Swaps in a Minibinder for a TetR Family Transcriptional Regulator

The target is a TetR family transcriptional regulator from Bacillales, possibly only one domain of it. Every structure here is a computed model, and whether a swap helps, harms or does nothing is likewise a computed judgment, not a measurement.

Target sequence: MYIVRDNFPVQSFASSMSSASKGAPSFHNKFIAFLIEEFKDEMDKVKNKGLSEDVIVKFAANAYVGVLVSWLKEGMPSSPDIMAKELGILLERIV
Starting binder, the first baseline: PSREEARAALVYVIVVSLAWLRLRAARRRGESSEEVEEALIELVELAEEFAEEFVEELEEEEEE

Here is the predicted structure of the unmutated complex.
């Protein structure tokens, strides 16, 4: 079975996720909070007229971190260049 | 990928994916080139900090 994924224990990750949902990993929340403020400052208000800004920035920040963390834990299956472009395009469409 | 490779890749992804929005916002606000440069430098510094924290957390989970 496989290398980086096997050296990244799924059971340990699942336990950390449970603890995290109870507030353990504050740096994830710190990064998400940073992204929320960045997206508020950078939002295209014309494109997103009629949508809740708060919902949009929370959606984008959490999705961004979720995708990024998954990519890293899977051993970076796509190149950093491709990942950066895809995330940038998604953010441009959402924010 | 090694720890350093993962960290460098994270920094790259964070900076490149977020820089576009920063540049778009700077254009809308009419920021000077100096203001844009300062914002991008700050973004790089923050990306380096967050990338290190992500790698550390993932390694701690592996050790447990």
């Amino acid at each position: 079975m496989y290398i980086v994924r096997d050296n990244f224990p799924v059971q340990s990750f699942a336990s950390s996720m449970s603890s995290a949902s109870k507030g353990a990993p504050s740096f994830h929340n710190k990064f998400i909070a940073f992204l929320i403020e960045e997206f508020k400052d950078e939002m295209d208000k014309v494109k997103n007229k009629g949508l809740s800004e708060d919902v949009i920035v929370k959606f984008a920040a959490n999705a961004y971190v979720g995708v990024l963390v998954s990519w890293l834990k899977e051993g970076m299956p796509s190149s950093p260049d491709i990942m950066a472009k895809e995330l940038g395009i998604l953010l441009e469409r959402i924010v | 990928p090694s720890r350093e490779e993962a960290r460098a890749a994270l920094v790259y992804v964070i900076v490149v994916s977020l820089a576009w929005l920063r540049l778009r916002a700077a254009r809308r606000r009419g920021e000077s080139s100096e203001e844009v440069e300062e914002a991008l430098i700050e973004l790089v510094e923050l990306a380096e900090e967050f990338a290190e924290e992500f790698v550390e957390e993932l390694e701690e989970e592996e050790e447990e």

Step 1. The first step pairs A9L, on the binder's first helix, with E62D, near the end of its second. Together they are expected to leave affinity for the target intact. A9 touches the target's M76 and P80, and L9 touches the same two residues. Position 62 has no lasting contact with the target in either form. Y12, L21 and R22 each lose a contact, which may offset the extra bulk of leucine. The baseline stays as it was.

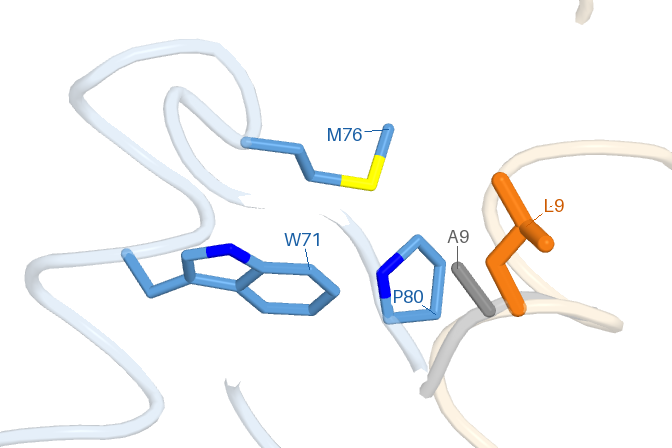
A9L beside the target's W71, M76 and P80, with the old side chain gray, the new one orange and the target's residues blue. The close-ups each come from a single predicted structure, whose polar contacts are dashed; some don't hold up in repeat predictions, and the text doesn't count them.

Step 2. This step joins L10R on the first helix with E61R on the second. The binder is predicted to underperform the baseline, which stands. L10 sits against the target's L68 and L72, and R10 keeps only L72. E61 forms a salt bridge with the target's K73, and R61 makes no lasting contact. The likely reason is misplaced positive charge, at a greasy contact in one case and near a lysine in the other. The two swaps can't be separated.

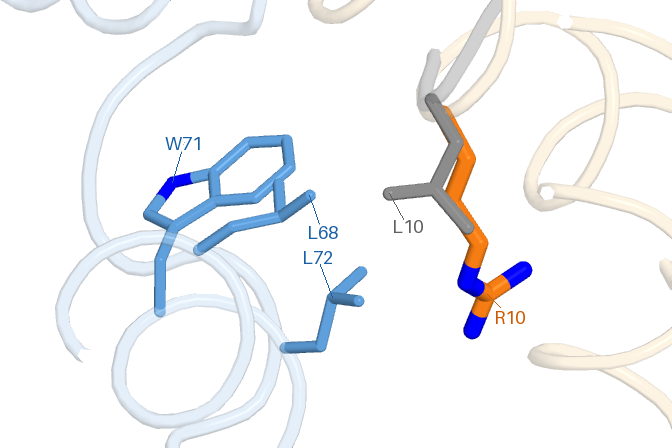
L10R beside the target's L68, W71 and L72.

Step 3. Here S17W on the first helix meets L46W on the second. Against the target, the pair makes for a much worse binder, as modelled, and is dropped. S17 hydrogen-bonds to the target's Y64 and touches A84 and L87. W17 instead presses on L35, F39, Y64 and L91, while W46 keeps F34 and adds V10. The whole pose shifts, and the binder's L18 loses L35 and F39. Tryptophan is probably too large for position 17, though L46W may contribute.

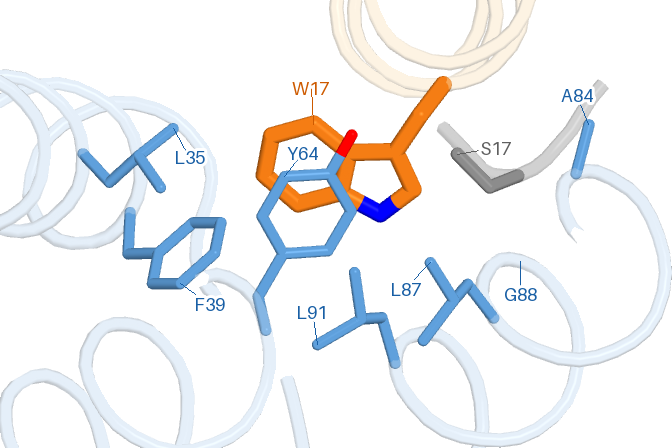
S17W among the target's L35, F39, Y64, A84, L87, G88 and L91.

Step 4. Two neighbors on the first helix change together: Y12M and V13A. The predicted interface is plausibly as stable as before, so the baseline is kept. Y12 hydrogen-bonds to the target's D81 and touches P80 and A84, whereas M12 keeps only P80. V13 reaches L68, W71, P80, M83 and A84, whereas A13 keeps only W71. Contacts this much thinner would suggest a loss, so they don't explain the even result.

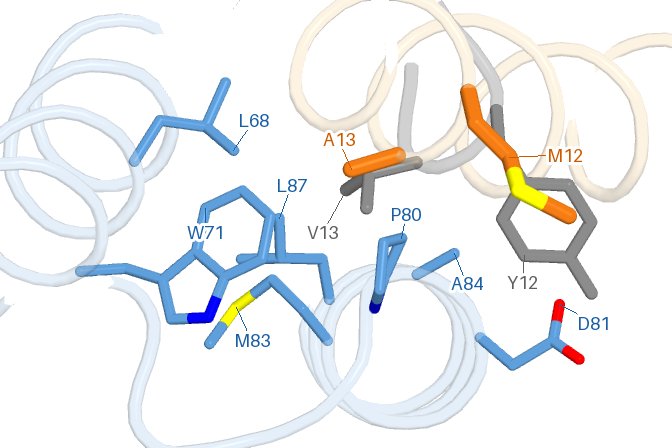
V13A and Y12M near the target's L68, W71, P80, D81, M83, A84 and L87.

Step 5. V13I and S17T, both on the first helix, come next. The variant shows improved predicted binding to the target and becomes the new baseline. I13 touches the same five target residues as V13. T17 keeps the hydrogen bond to Y64 and the contacts with A84 and L87, and now also rests against Y64. A little more hydrophobic surface at both places, with the polar link kept, is a reasonable explanation. Which swap matters more is unknown.

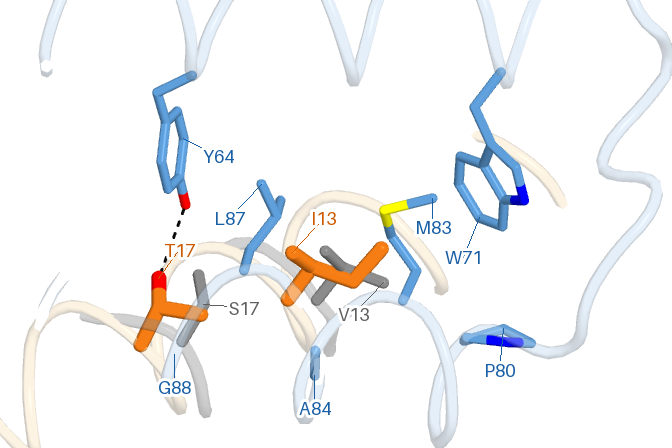
V13I and S17T near the target's Y64, W71, P80, M83, A84, L87 and G88.

Step 6. L10R returns, now with I13D. The pair leaves the binder a far weaker one by prediction, and the baseline holds. In the baseline, L10 and I13 both lie on hydrophobic target residues, sharing L68. The variant has no trustworthy predicted pose, so its new contacts can't be read. Putting two charged side chains into a greasy patch is the probable problem.

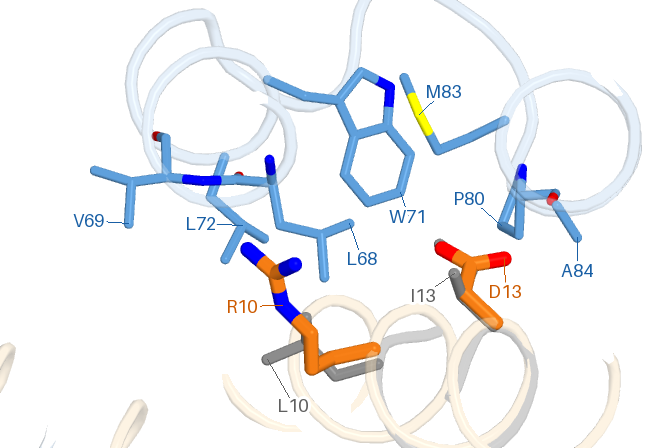
I13D and L10R, laid onto the earlier design's pose, near the target's L68, V69, W71, L72, P80, M83 and A84.

Step 7. Y12H on the first helix is combined with E53D on the second. The swaps are expected to leave affinity for the target intact, and neither is carried forward. H12 keeps the hydrogen bond to the target's D81 and the contact with P80, but loses A84. D53 still touches F27 but gives up a salt bridge with K30. Modest losses seem tolerable here, much as with Y12M in Step 4.

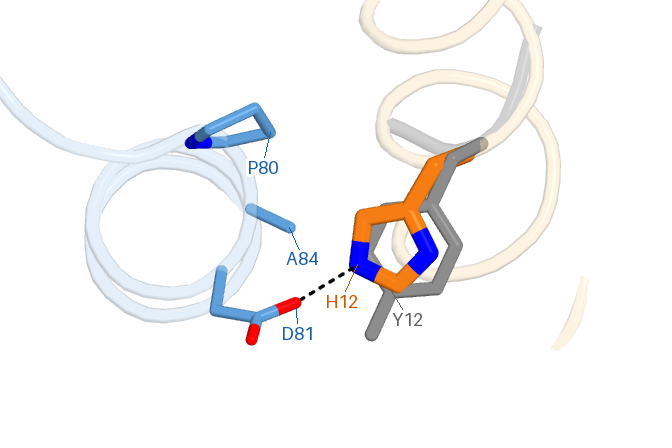
Y12H beside the target's P80, D81 and A84.

Step 8. I14V and L21A trim two hydrophobic residues on the first helix. The binder is predicted to underperform the baseline, which remains. V14 keeps the contact I14 has with the target's F31. L21 touches F39, E42 and L91, but A21 reaches only E42. Nearby, the binder's R24 loses hydrogen bonds to the backbone of E42 and V95. The missing bulk at position 21 looks like the likelier cause, though the swaps were not tried apart.

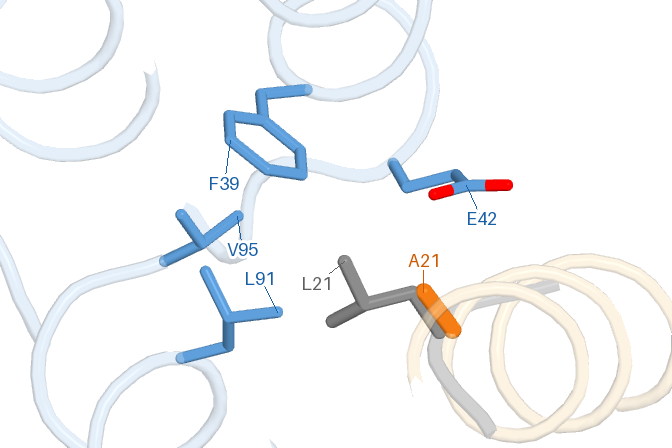
L21A beside the target's F39, E42, L91 and V95.

Step 9. A6R and W20R add two arginines to the first helix. Against the target, they make for a better binder by prediction, and both enter the baseline. A6 only grazes the target's L72 and M76, while R6 lies firmly along L72. W20 touches E92, and R20 adds G88 and a salt bridge with E92. Pairing positive charge with an acidic residue plausibly helps, but A6R may share the credit.

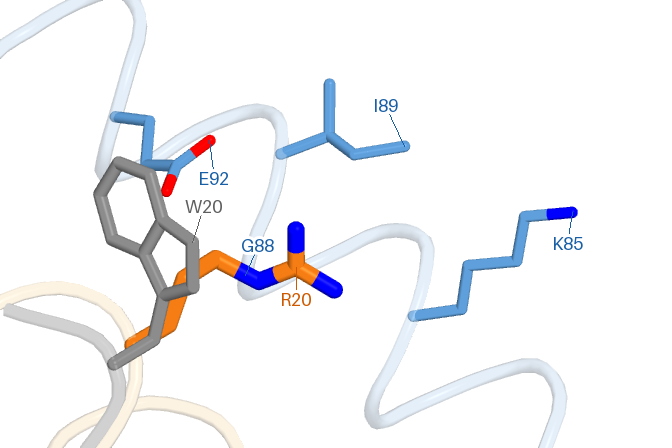
W20R near the target's K85, G88, I89 and E92.

Step 10. R24Q and R28P fall near the end of the first helix. The predicted interface is plausibly less stable, and the baseline stays. R24 hydrogen-bonds to the backbone of the target's E42, E92 and V95, despite lying near the positively charged K47. Q24 keeps a hydrogen bond to E92 only. R28 bonds to the backbone of E42 and M43, and P28 makes no lasting contact. Lost hydrogen bonding is the simplest explanation, shared between the two positions.

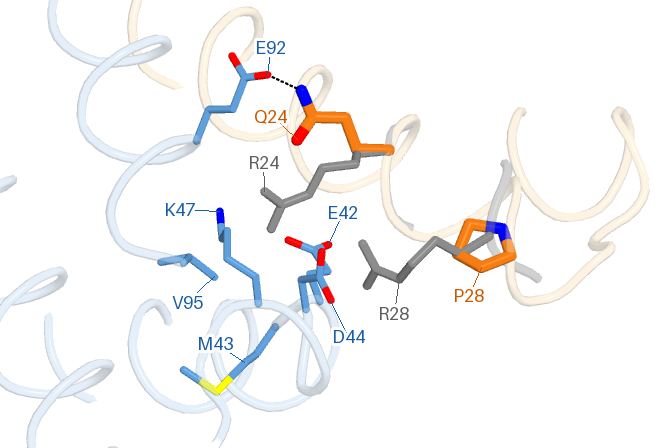
R24Q and R28P near the target's E42, M43, D44, K47, E92 and V95.

Step 11. L18F and R20K sit close together on the first helix. The variant shows reduced predicted binding to the target and is set aside. F18 keeps L18's contacts with L35 and F39 and adds E38 and Y64. K20, however, only skims G88 and E92, without the salt bridge. The binder's I14, L21 and R29 also lose contacts. The larger ring may disturb its surroundings, but the weaker hold at position 20 could matter as much.

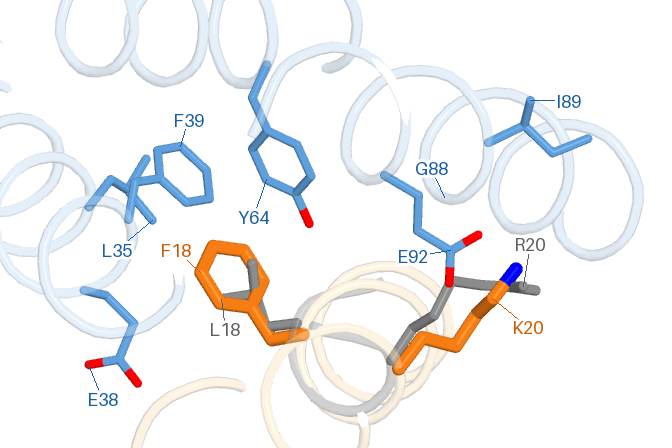
L18F and R20K, with the old binder laid onto the new pose, near the target's L35, E38, F39, Y64, G88, I89 and E92.

Step 12. R20Q on the first helix joins E61S on the second. As predicted, this leaves an equally good binder, so the baseline is unchanged. Q20 loses the salt bridge with the target's E92 but hydrogen-bonds to the backbone of G88. S61 gives up E61's salt bridge with K73. The binder's R24 gains a salt bridge with E92, which may make up part of the difference.

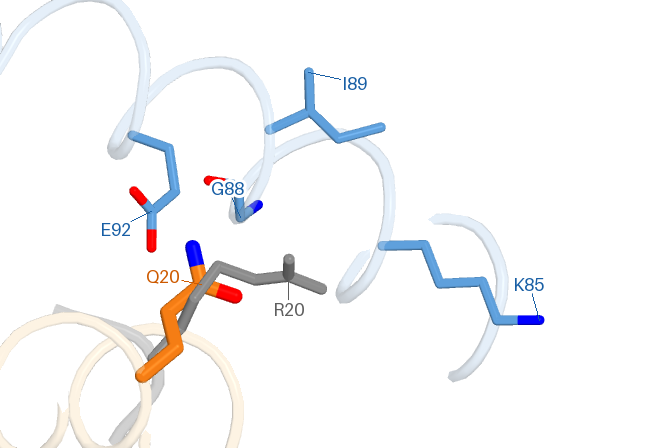
R20Q near the target's K85, G88, I89 and E92.

Step 13. L18F is tried again, this time with R24E. The pair is expected to lower affinity for the target greatly, and the baseline stands. F18 keeps L35 and F39 and gains Y64. E24 loses all of R24's backbone hydrogen bonds and sits near the target's E92, another negative charge. That repulsion is a likely cause, although L18F is again part of a losing pair.

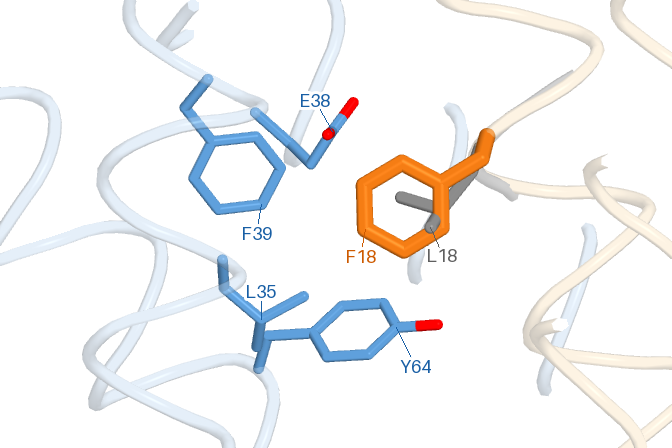
L18F, with the old binder laid onto the new pose, near the target's L35, E38, F39 and Y64.

Step 14. R22N on the first helix is paired with F54V on the second. The binder is predicted to underperform the baseline, which is kept. N22 hydrogen-bonds to the target's E42, which R22 merely touches. F54 reaches F27, H28, F31, V69 and L72, while V54 just grazes L72. Valine is probably too small to fill this hydrophobic site, though R22N can't be ruled out.

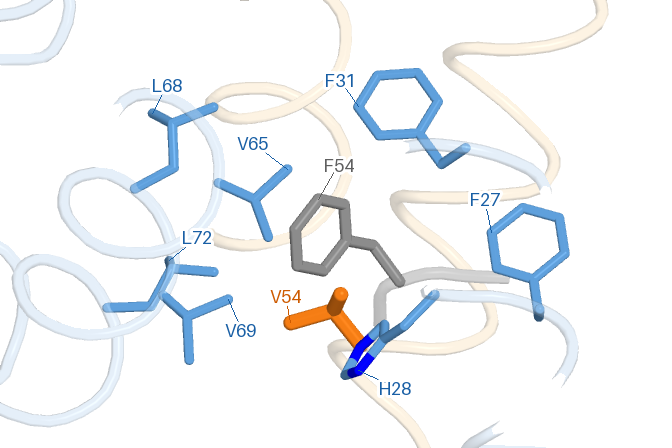
F54V among the target's F27, H28, F31, V65, L68, V69 and L72.

Step 15. A25K on the first helix comes with F54M on the second. Against the target, the pair makes for a better binder by prediction and is the new baseline. A25 touches E42, while K25 touches both D41 and E42 and forms a salt bridge with D41. M54 keeps only F31 from F54's wider set of contacts. The new charge pairing fits a gain. The contacts don't show whether methionine helps or is simply tolerated.

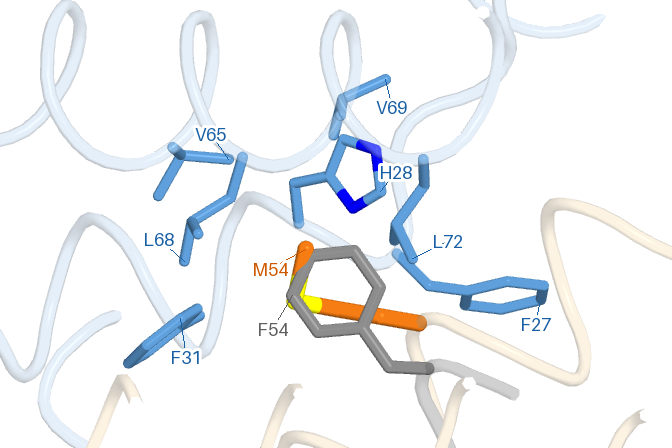
F54M among the target's F27, H28, F31, V65, L68, V69 and L72.

Step 16. S2P, in the loop before the first helix, accompanies E53D on the second. The predicted interface is plausibly as stable as before, and the baseline stays. Position 2 has no lasting target contact before or after. D53 gains a touch on F27 that E53 lacks in this baseline. The binder's E5 picks up M76 while A9 loses it, so the small changes roughly cancel.

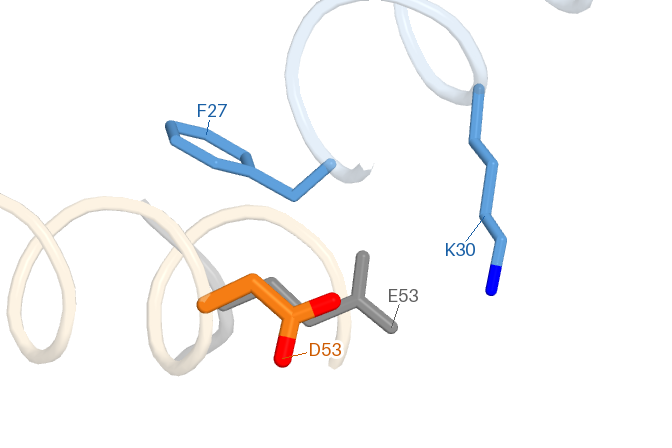
E53D beside the target's F27 and K30.

Step 17. I13A and R24I both change the first helix. The variant shows greatly reduced predicted binding to the target, and the baseline is retained. I13 is set among L68, W71, P80, M83 and A84, but A13 only brushes its neighbors. I24 makes no lasting contact, so R24's backbone hydrogen bonds to E42, E92 and V95 vanish. Losing these probably hurts. V13A passed without harm in Step 4, so alanine at 13 can't be blamed alone.

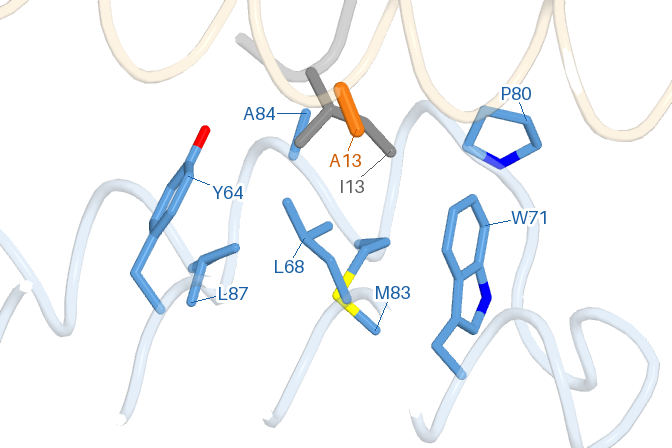
I13A among the target's Y64, L68, W71, P80, M83, A84 and L87.

The overall best is the design from Step 15, predicted to be far better than the start. It carries A6R, V13I, S17T, W20R, A25K and F54M.

Final binder: PSREERRAALVYIIVVTLARLRLRKARRRGESSEEVEEALIELVELAEEFAEEMVEELEEEEEE

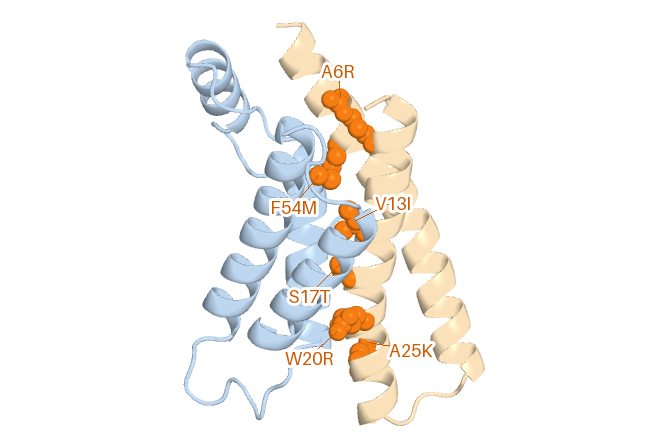
The whole final complex, with the target pale blue, the binder pale orange and the side chains that differ from the start shown as orange spheres.

What this target wants from a binder, as far as the predictions go, is a first helix with a greasy middle and a positively charged far end. Positions 10 and 13 face the target's L68 and its neighbors and favor hydrophobic side chains. Charge there appears only in losing pairs. Isoleucine at 13 belongs to a winning pair, while alanine gives mixed results. Position 17 favors something small that still hydrogen-bonds to Y64, such as threonine, and tryptophan looks too big. Leucine seems best kept at 18 and 21, though every alternative there was tried alongside another swap.

Toward the target's D41, E42 and E92, the predictions favor positive or hydrogen-bonding side chains. Arginine at 24 is the clearest case: glutamine, glutamate and isoleucine all sit in losing pairs. Position 20 accepts arginine or glutamine, and lysine at 25 gains a salt bridge with D41. On the second helix, position 54 favors a sizeable hydrophobic side chain, with methionine in a winning pair and valine in a losing one. Positions 12 and 53 tolerate the changes tried. The things to avoid are charge in the greasy patch, negative charge beside E92, and oversized side chains where the fit is close.